Mutations in a nanobody designed against a Treponema DUF2442 domain-containing protein

Target, the DUF2442 domain-containing protein from Treponema: MFKWAVTAVQPNPDFTLLITFAKGKKRLFDCKTIFNRKYAERLKDIDFFMKAKADHQTVMWTEDLDISPEFLYENSVKVK

Starting nanobody, numbered sequentially along the chain: QVQLVESGGRLVQTGGSLRLSCAASGDVFSISIMGWFRQAPGKEREFVAAIKWSDGTTYYADSVAGRFTISRDNAKNTVALQMNSLKPEDTAIYYCAAWILLPGREPLIYWGQGTQVTVSS

Computed backbone of the complex, before any changes:
């Protein structure tokens, strides 16, 4: 299992994701930083955003909308 | 620690109205957002509404927008959900939630025990 394999996610109403990676490492990703991307347009809808799930070792909303676990790991911050 | 206690769930007829309440106690000064989720039998818990504590901004799921109103009472650390034009598909256990979102810290979420809302034909 790569260090960026996603095992759990908690979406928050401020459009952040608390992500648990391999070995229980937790990091916080701010989705607002990608809101200028075409593929992230649906994520601006809080109802849709809050349905995020950990699936296939990534963060997934639909079969056609997920975010690369490596991207999430590299662009998130450690939490205390 | 934050404790949340929901109240107000009951049986109502289609088209009726109901007001849910949620009282927060404990470390209430750290709460950033309060809101409501619901879970119908055999379905996953879904977002209903939230209110940002600092400025009162509200958010609603599309399925309830225009029918439900979330509000807060700053003096009592209480949020309410006014539910109008109820439909059978609104039948669920409604859970209150509170988020503590501090910079550089792991977000914390607290849940109440739930209150049952049943909407009959």
């Amino acid at each position: 299992m790569f260090k960026w394999a996603v095992t759990a996610v908690q979406p928050n109403p401020d459009f952040t994701l608390l992500i648990t990676f391999a070995k229980g490492k937790k990091r916080l990703f701010d989705c607002k930083t990608i809101f200028n991307r075409k593929y992230a347009e649906r994520l601006k809808d809080i109802d849709f955003f809050m349905k995020a799930k950990a699936d296939h070792q990534t963060v997934m909303w639909t079969e056609d909308l997920d975010i690369s676990p490596e991207f999430l790991y590299e662009n998130s911050v450690k939490v205390k | 620690q934050v404790q949340l206690v929901e109240s107000g769930g009951r049986l109502v007829q289609t088209g009726g109205s109901l007001r849910l309440s949620c009282a927060a106690s404990g470390d209430v000064f750290s709460i950033s957002i309060m809101g409501w989720f619901r879970q119908a039998p055999g379905k996953e818990r879904e977002f209903v509404a939230a209110i940002k504590w600092s400025d009162g901004t509200t958010y609603y799921a599309d399925s309830v927008a225009g029918r439900f109103t979330i509000s807060r009472d700053n003096a009592k650390n209480t949020v309410a959900l006014q539910m109008n034009s109820l439909k059978p598909e609104d039948t669920a256990i409604y859970y209150c939630a509170a988020w503590i979102l501090l910079p550089g810290r792991e977000p914390l979420i607290y849940w109440g025990q739930g209150t049952q809302v049943t909407v009959s034909s």

The structures and binding effects described here, however plausible, are computed predictions and have not been measured.

The first variant carries I109Q in CDR3 and is predicted to bind about as well as the starting sequence. The isoleucine only grazes target Q10, whereas the longer, polar glutamine rests against it. The closer contact brings no clear benefit here, and the starting sequence remains the parent.

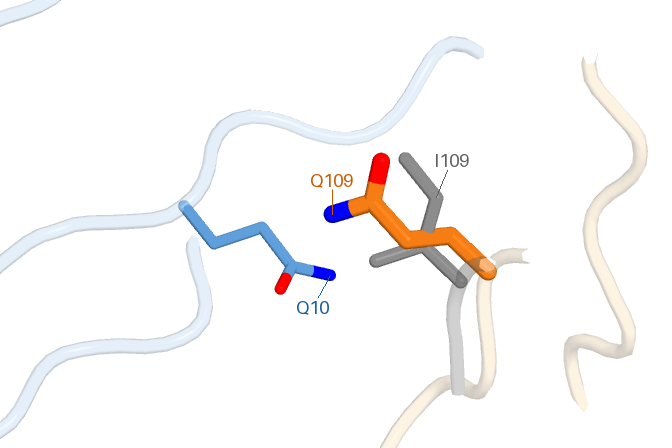
I109Q beside target Q10, with the old side chain in gray, the new one in orange and target residues in blue. Each close-up shows one of several predicted models, with close polar atoms joined by dashes; the text goes by what most predictions agree on, which may be fewer bonds.

P107Y, also in CDR3, is predicted to bind far worse. In the parent sequence, the proline sits against target N12, L18 and L28, while the tyrosine variant cannot be placed reliably on the target. Proline offers a compact nonpolar ring to the two leucines and restricts the loop backbone, and tyrosine may disturb either role.

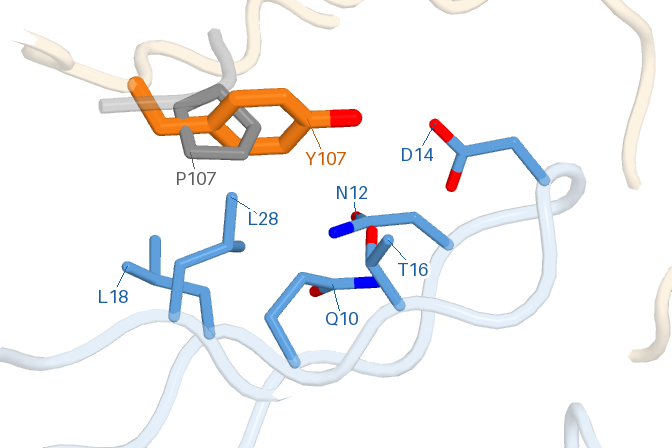
P107Y among target Q10, N12, D14, T16, L18 and L28.

With I33Y in CDR1, predicted binding is far better. The isoleucine contacts only target P13, but the tyrosine extends across both P13 and D14. Aromatic rings stack well on proline, and a hydroxyl-bearing tip suits the polar surroundings of an aspartate, which may explain the gain. Elsewhere, nanobody D62 gains a backbone hydrogen bond to target D47, and nanobody A61 loses contact with that residue. The I33Y variant becomes the parent sequence.

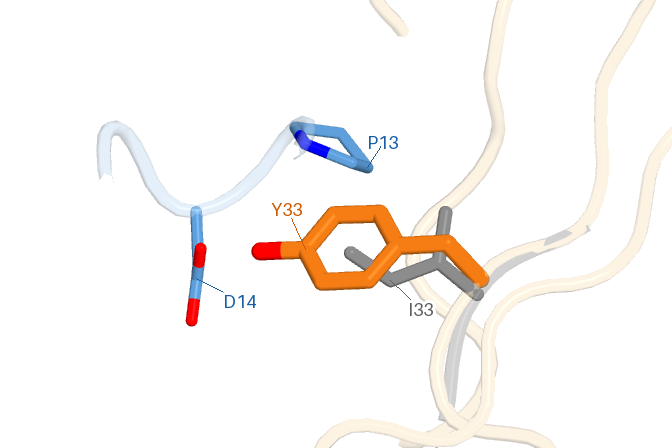
I33Y next to target P13 and D14.

The CDR3 mutation R105L leaves predicted binding essentially unchanged. The arginine makes only marginal contact with target V79, and the leucine variant adopts a shifted pose with a backbone hydrogen bond from this position to target K26. Nanobody Y33 gains contact with target N12 and a hydrogen bond to D14, and the salt bridge of nanobody E44 moves from target K53 to K51. Nanobody F37 leaves target M50, and the D62 hydrogen bond is lost. These changes appear to cancel, and the mutation is not retained.

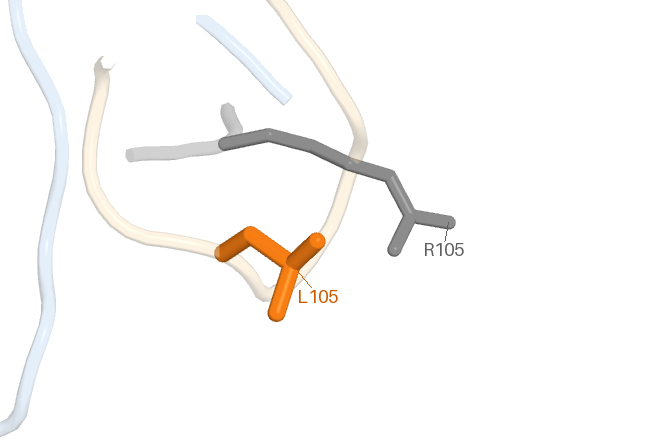
R105L, with the old binder laid onto the new pose and no target residue close enough to be drawn.

Introduced into the parent sequence that now contains Y33, I109Q is predicted to bind better. Glutamine again turns a glancing contact with target Q10 into a close one, pairing two chemically compatible amide side chains. Nanobody F47 gains contact with target D47, while the contact of nanobody F37 with target M50 and the D62 hydrogen bond are lost. The effect of this mutation seems to depend on the background, though the contacts do not show why. I33Y/I109Q becomes the parent sequence.

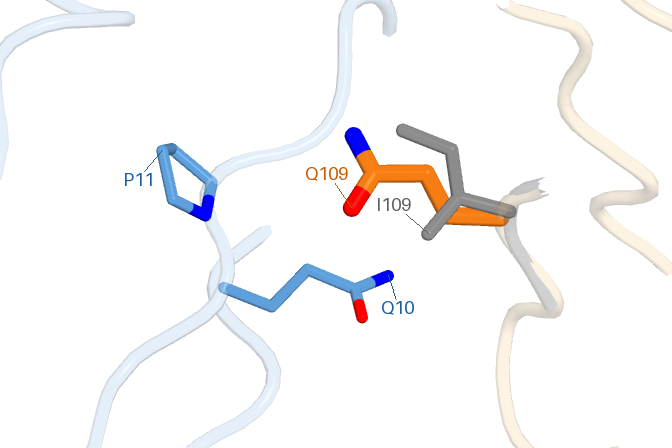
I109Q near target Q10 and P11.

The Y33H variant is predicted to bind worse. Histidine keeps a ring against target P13 but no longer reaches D14 as tyrosine does. The nanobody regains the D62 hydrogen bond, and its L101 picks up target P13, without making up the difference. This suggests that the reach of the side chain matters as well as its aromatic character, and Y33 is kept.

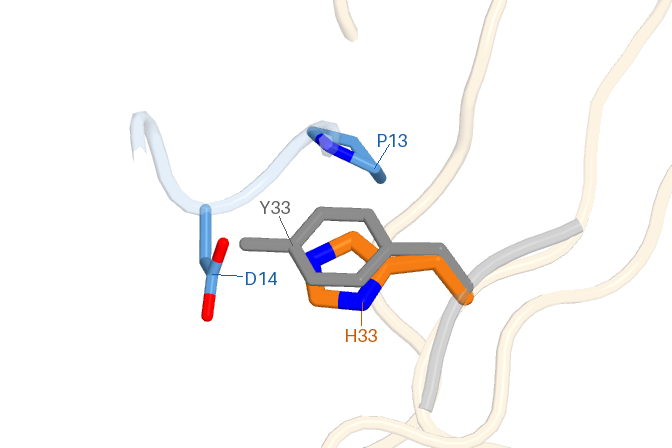
Y33H alongside target P13 and D14.

G104F in CDR3 gives far worse predicted binding. In this parent sequence the glycine only brushes target V79 and K80, and the phenylalanine does no more, so the contacts do not explain the loss. Glycine can adopt backbone angles that are unfavorable for other residues, and the loop may rely on that freedom.

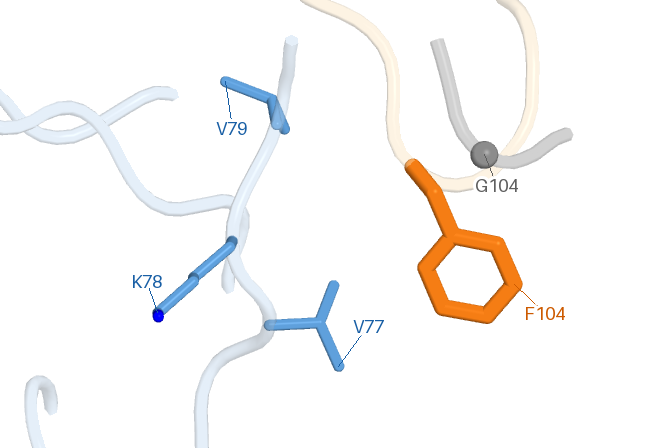
G104F near target V77, K78 and V79.

The Y33S variant is expected to bind far worse than the parent sequence. Serine has a hydroxyl but no ring, and it scarcely reaches target P13 and loses D14 altogether. Nanobody W99 also loses target N12, although L101 gains P13. The larger penalty relative to histidine is consistent with a need for a broad side chain that covers this target loop.

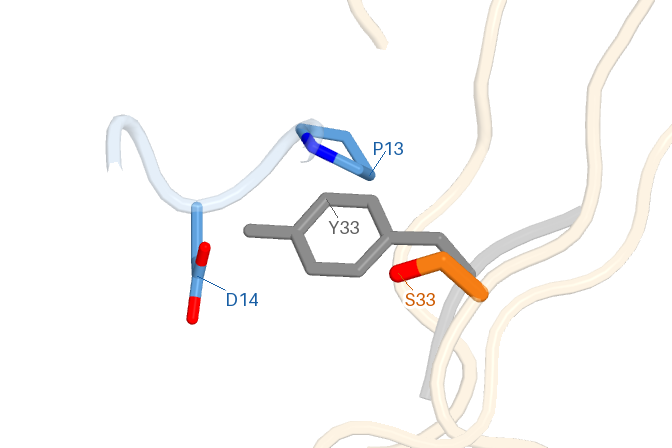
Y33S opposite target P13 and D14.

Replacing the CDR3 tryptophan, W99Q, is predicted to make binding far worse. The indole of the parent sequence lies against target N12 and P13, and the glutamine variant has no dependable bound arrangement. A flexible amide probably cannot replace the broad, flat surface that tryptophan presents to the proline and its neighbor.

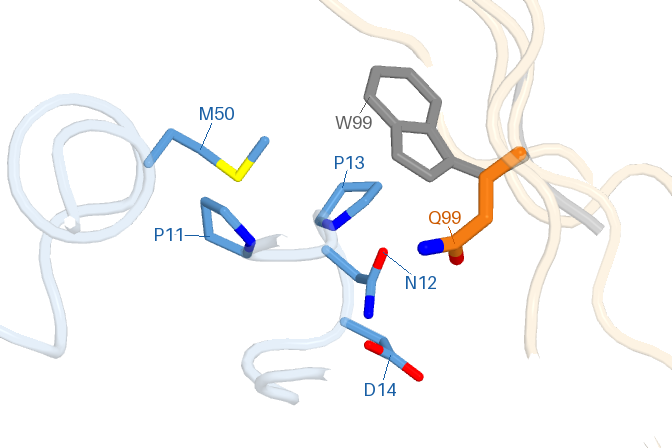
W99Q, with the variant laid onto the earlier design's pose, near target P11, N12, P13, D14 and M50.

For L101W, another CDR3 mutation, the prediction is far worse binding. Leucine fits against target N12 and D14, whereas tryptophan meets L18 in a shifted pose. Nanobody Y33 trades its packing against target D14 for a hydrogen bond to it and gains N12, which nanobody W99 loses. The salt bridge between nanobody E44 and target K53 breaks, and nanobody E46 comes close to the like-charged target D47. The indole appears too large for the leucine's place, unsettling even distant framework contacts.

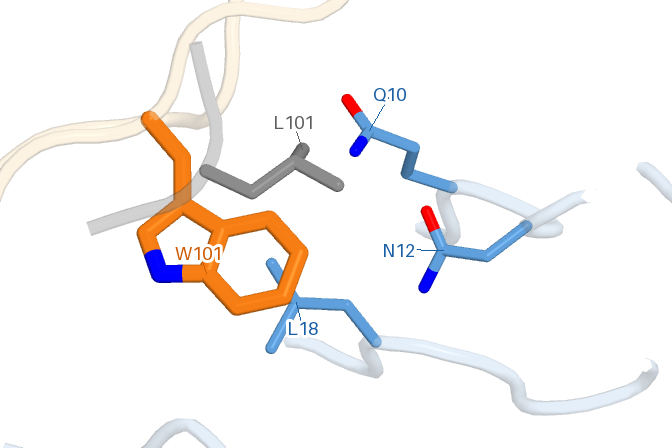
L101W, with the old binder laid onto the new pose, near target Q10, N12 and L18.

P107E is predicted to bind far worse. The proline's contacts with target N12, L18 and L28 give way to an uncertain placement of the nanobody. Glutamate would bring a charge up to two nonpolar leucines and free the backbone, and either could be costly.

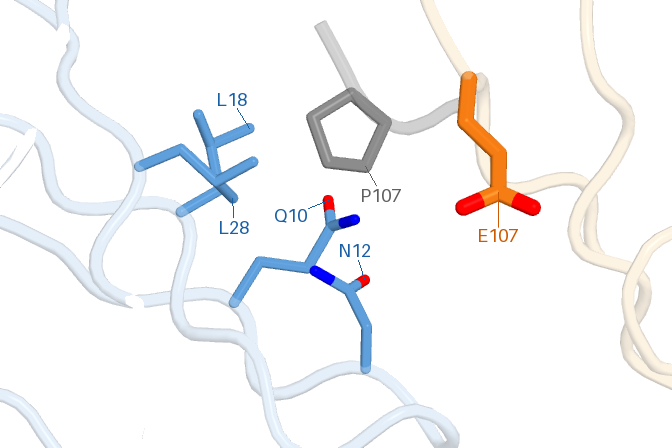
P107E, with the variant laid onto the earlier design's pose, beside target Q10, N12, L18 and L28.

With P107W, the nanobody is also expected to bind far worse, and its position on the target cannot be established. Tryptophan is hydrophobic enough for target L18 and L28, but it is much larger than the proline that fits between them and N12.

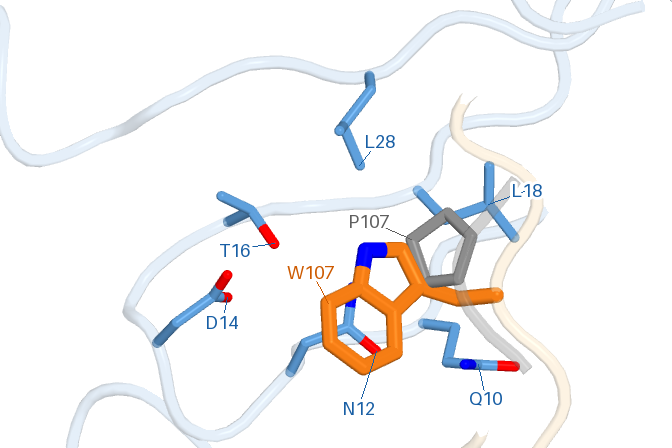
P107W surrounded by target Q10, N12, D14, T16, L18 and L28.

P107Y, now made in the I33Y/I109Q parent sequence, is again predicted to bind far worse. No trustworthy arrangement replaces the proline's fit against target N12, L18 and L28. The gains at nanobody positions 33 and 109 evidently do not compensate for this substitution.

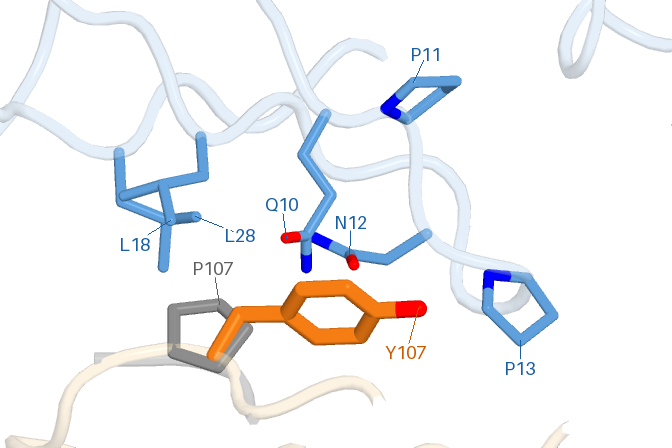
P107Y, with the variant laid onto the earlier design's pose, near target Q10, N12, P13, L18 and L28.

Predicted binding is far worse for P107L as well, and the bound structure is again uncertain. Leucine is uncharged, moderate in size and a natural partner for target L18 and L28, so charge and aromatic bulk cannot account for all the losses at this position. The shared change is removal of the proline ring, which points to its particular shape or its restraint on CDR3.

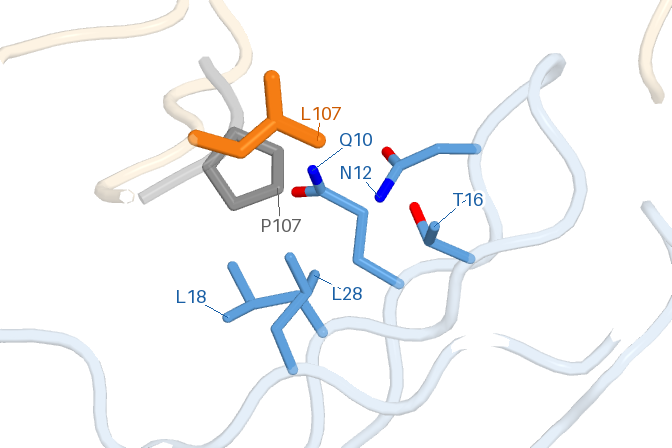
P107L facing target Q10, N12, T16, L18 and L28.

The CDR2 variant Y59F is predicted to bind much like the parent sequence. Tyrosine and phenylalanine both lean on target I46, a nonpolar helix residue. The hydroxyl therefore seems to contribute little, and the parent sequence is unchanged.

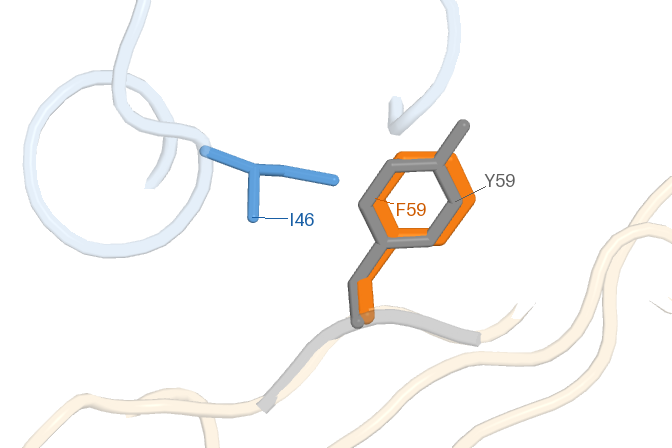
Y59F against target I46.

Y59L is predicted to bind better. Leucine preserves the contact with target I46, while nanobody F37 regains target M50 and nanobody D62 recovers its backbone hydrogen bond to target D47. Since removing the hydroxyl alone is neutral, the gain may come from a smaller, branched side chain that lets the framework settle more closely against the target helix. I33Y/Y59L/I109Q becomes the parent sequence.

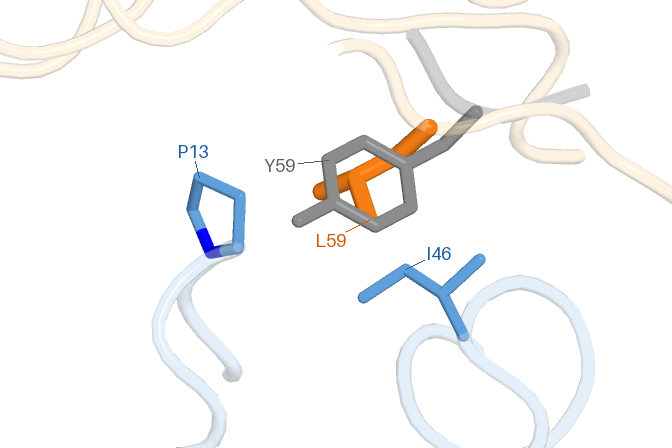
Y59L with target P13 and I46.

In this new background, P107L is once more predicted to bind far worse. The proline still contacts target N12, L18 and L28, and the leucine variant again lacks a reliable placement. The change in CDR2 does not appear to relax the preference for proline.

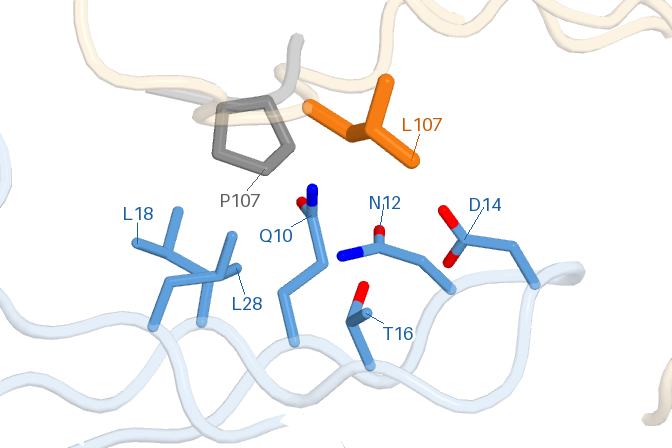
P107L among target Q10, N12, D14, T16, L18 and L28.

The Y33G variant is computed to bind far worse. Glycine removes the entire side chain that covers target P13 and D14, and no convincing complex results. Together with isoleucine, histidine and serine, this supports the inference that position 33 needs a side chain large enough to span both target residues.

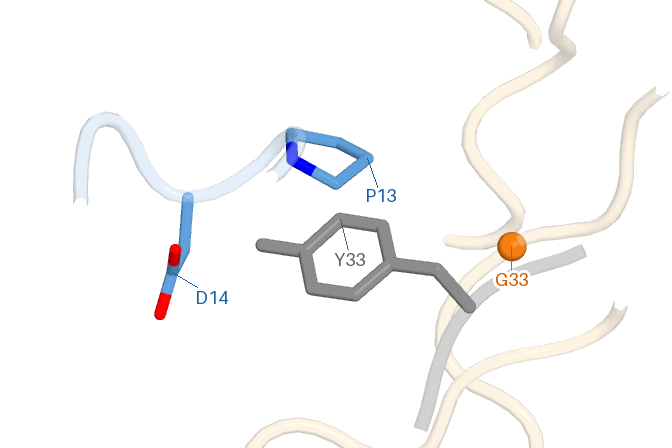
Y33G across from target P13 and D14.

G104V makes predicted binding far worse. In this parent sequence the glycine forms a backbone-to-backbone hydrogen bond with target K80, and valine preserves it. The only contact lost is between nanobody F47 and target D47, which hardly explains so large an effect. As with phenylalanine, a side chain here may strain a loop conformation that suits glycine.

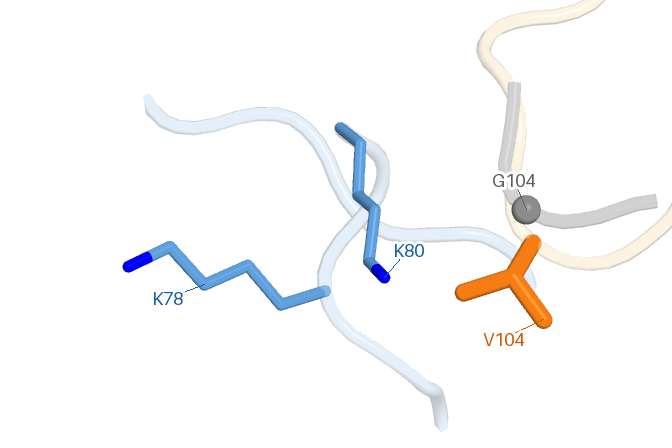
G104V beside target K78 and K80.

The best design overall is I33Y/Y59L/I109Q. It is predicted to bind far better than the starting sequence, and its interface is modelled with confidence.

Final nanobody: QVQLVESGGRLVQTGGSLRLSCAASGDVFSISYMGWFRQAPGKEREFVAAIKWSDGTTLYADSVAGRFTISRDNAKNTVALQMNSLKPEDTAIYYCAAWILLPGREPLQYWGQGTQVTVSS

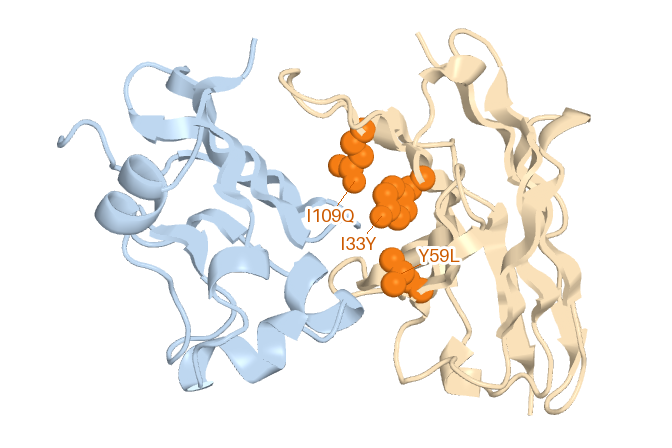
The whole final complex, with the target in pale blue, the binder in pale orange and the side chains that differ from the start as orange spheres.

The predictions favor a binder that covers target N12, P13 and D14 with closely fitted side chains. In this nanobody, that means tyrosine at 33 across target P13 and D14, tryptophan at 99 against N12 and P13, and leucine at 101 against N12 and D14. They also favor proline at 107 against target N12, L18 and L28, and glycine at 104, whose backbone meets target K80. At the margins, leucine at 59 suits target I46 better than an aromatic ring, and glutamine at 109 suits target Q10, although its predicted benefit appears only with Y33 present.

The remaining contacts come from unmutated positions, so their individual importance is untested. Nanobody F37 and F47 provide aromatic surfaces for the target helix bearing I46, D47 and M50, with nanobody A61 also against D47. Nanobody E44 and E106 pair with target K53 and K26, respectively, and E106 also lies against target L18 and V79. Nanobody D62 keeps its backbone hydrogen bond to target D47 despite the like charges of D45 and D47 nearby.

The predictions disfavor smaller side chains at 33, glutamine at 99, tryptophan at 101 and every tested replacement of G104 or P107. Added bulk is favored at position 33, where it reaches more of the target, but not at the tested CDR3 positions that appear to set the shape and fit of the loop.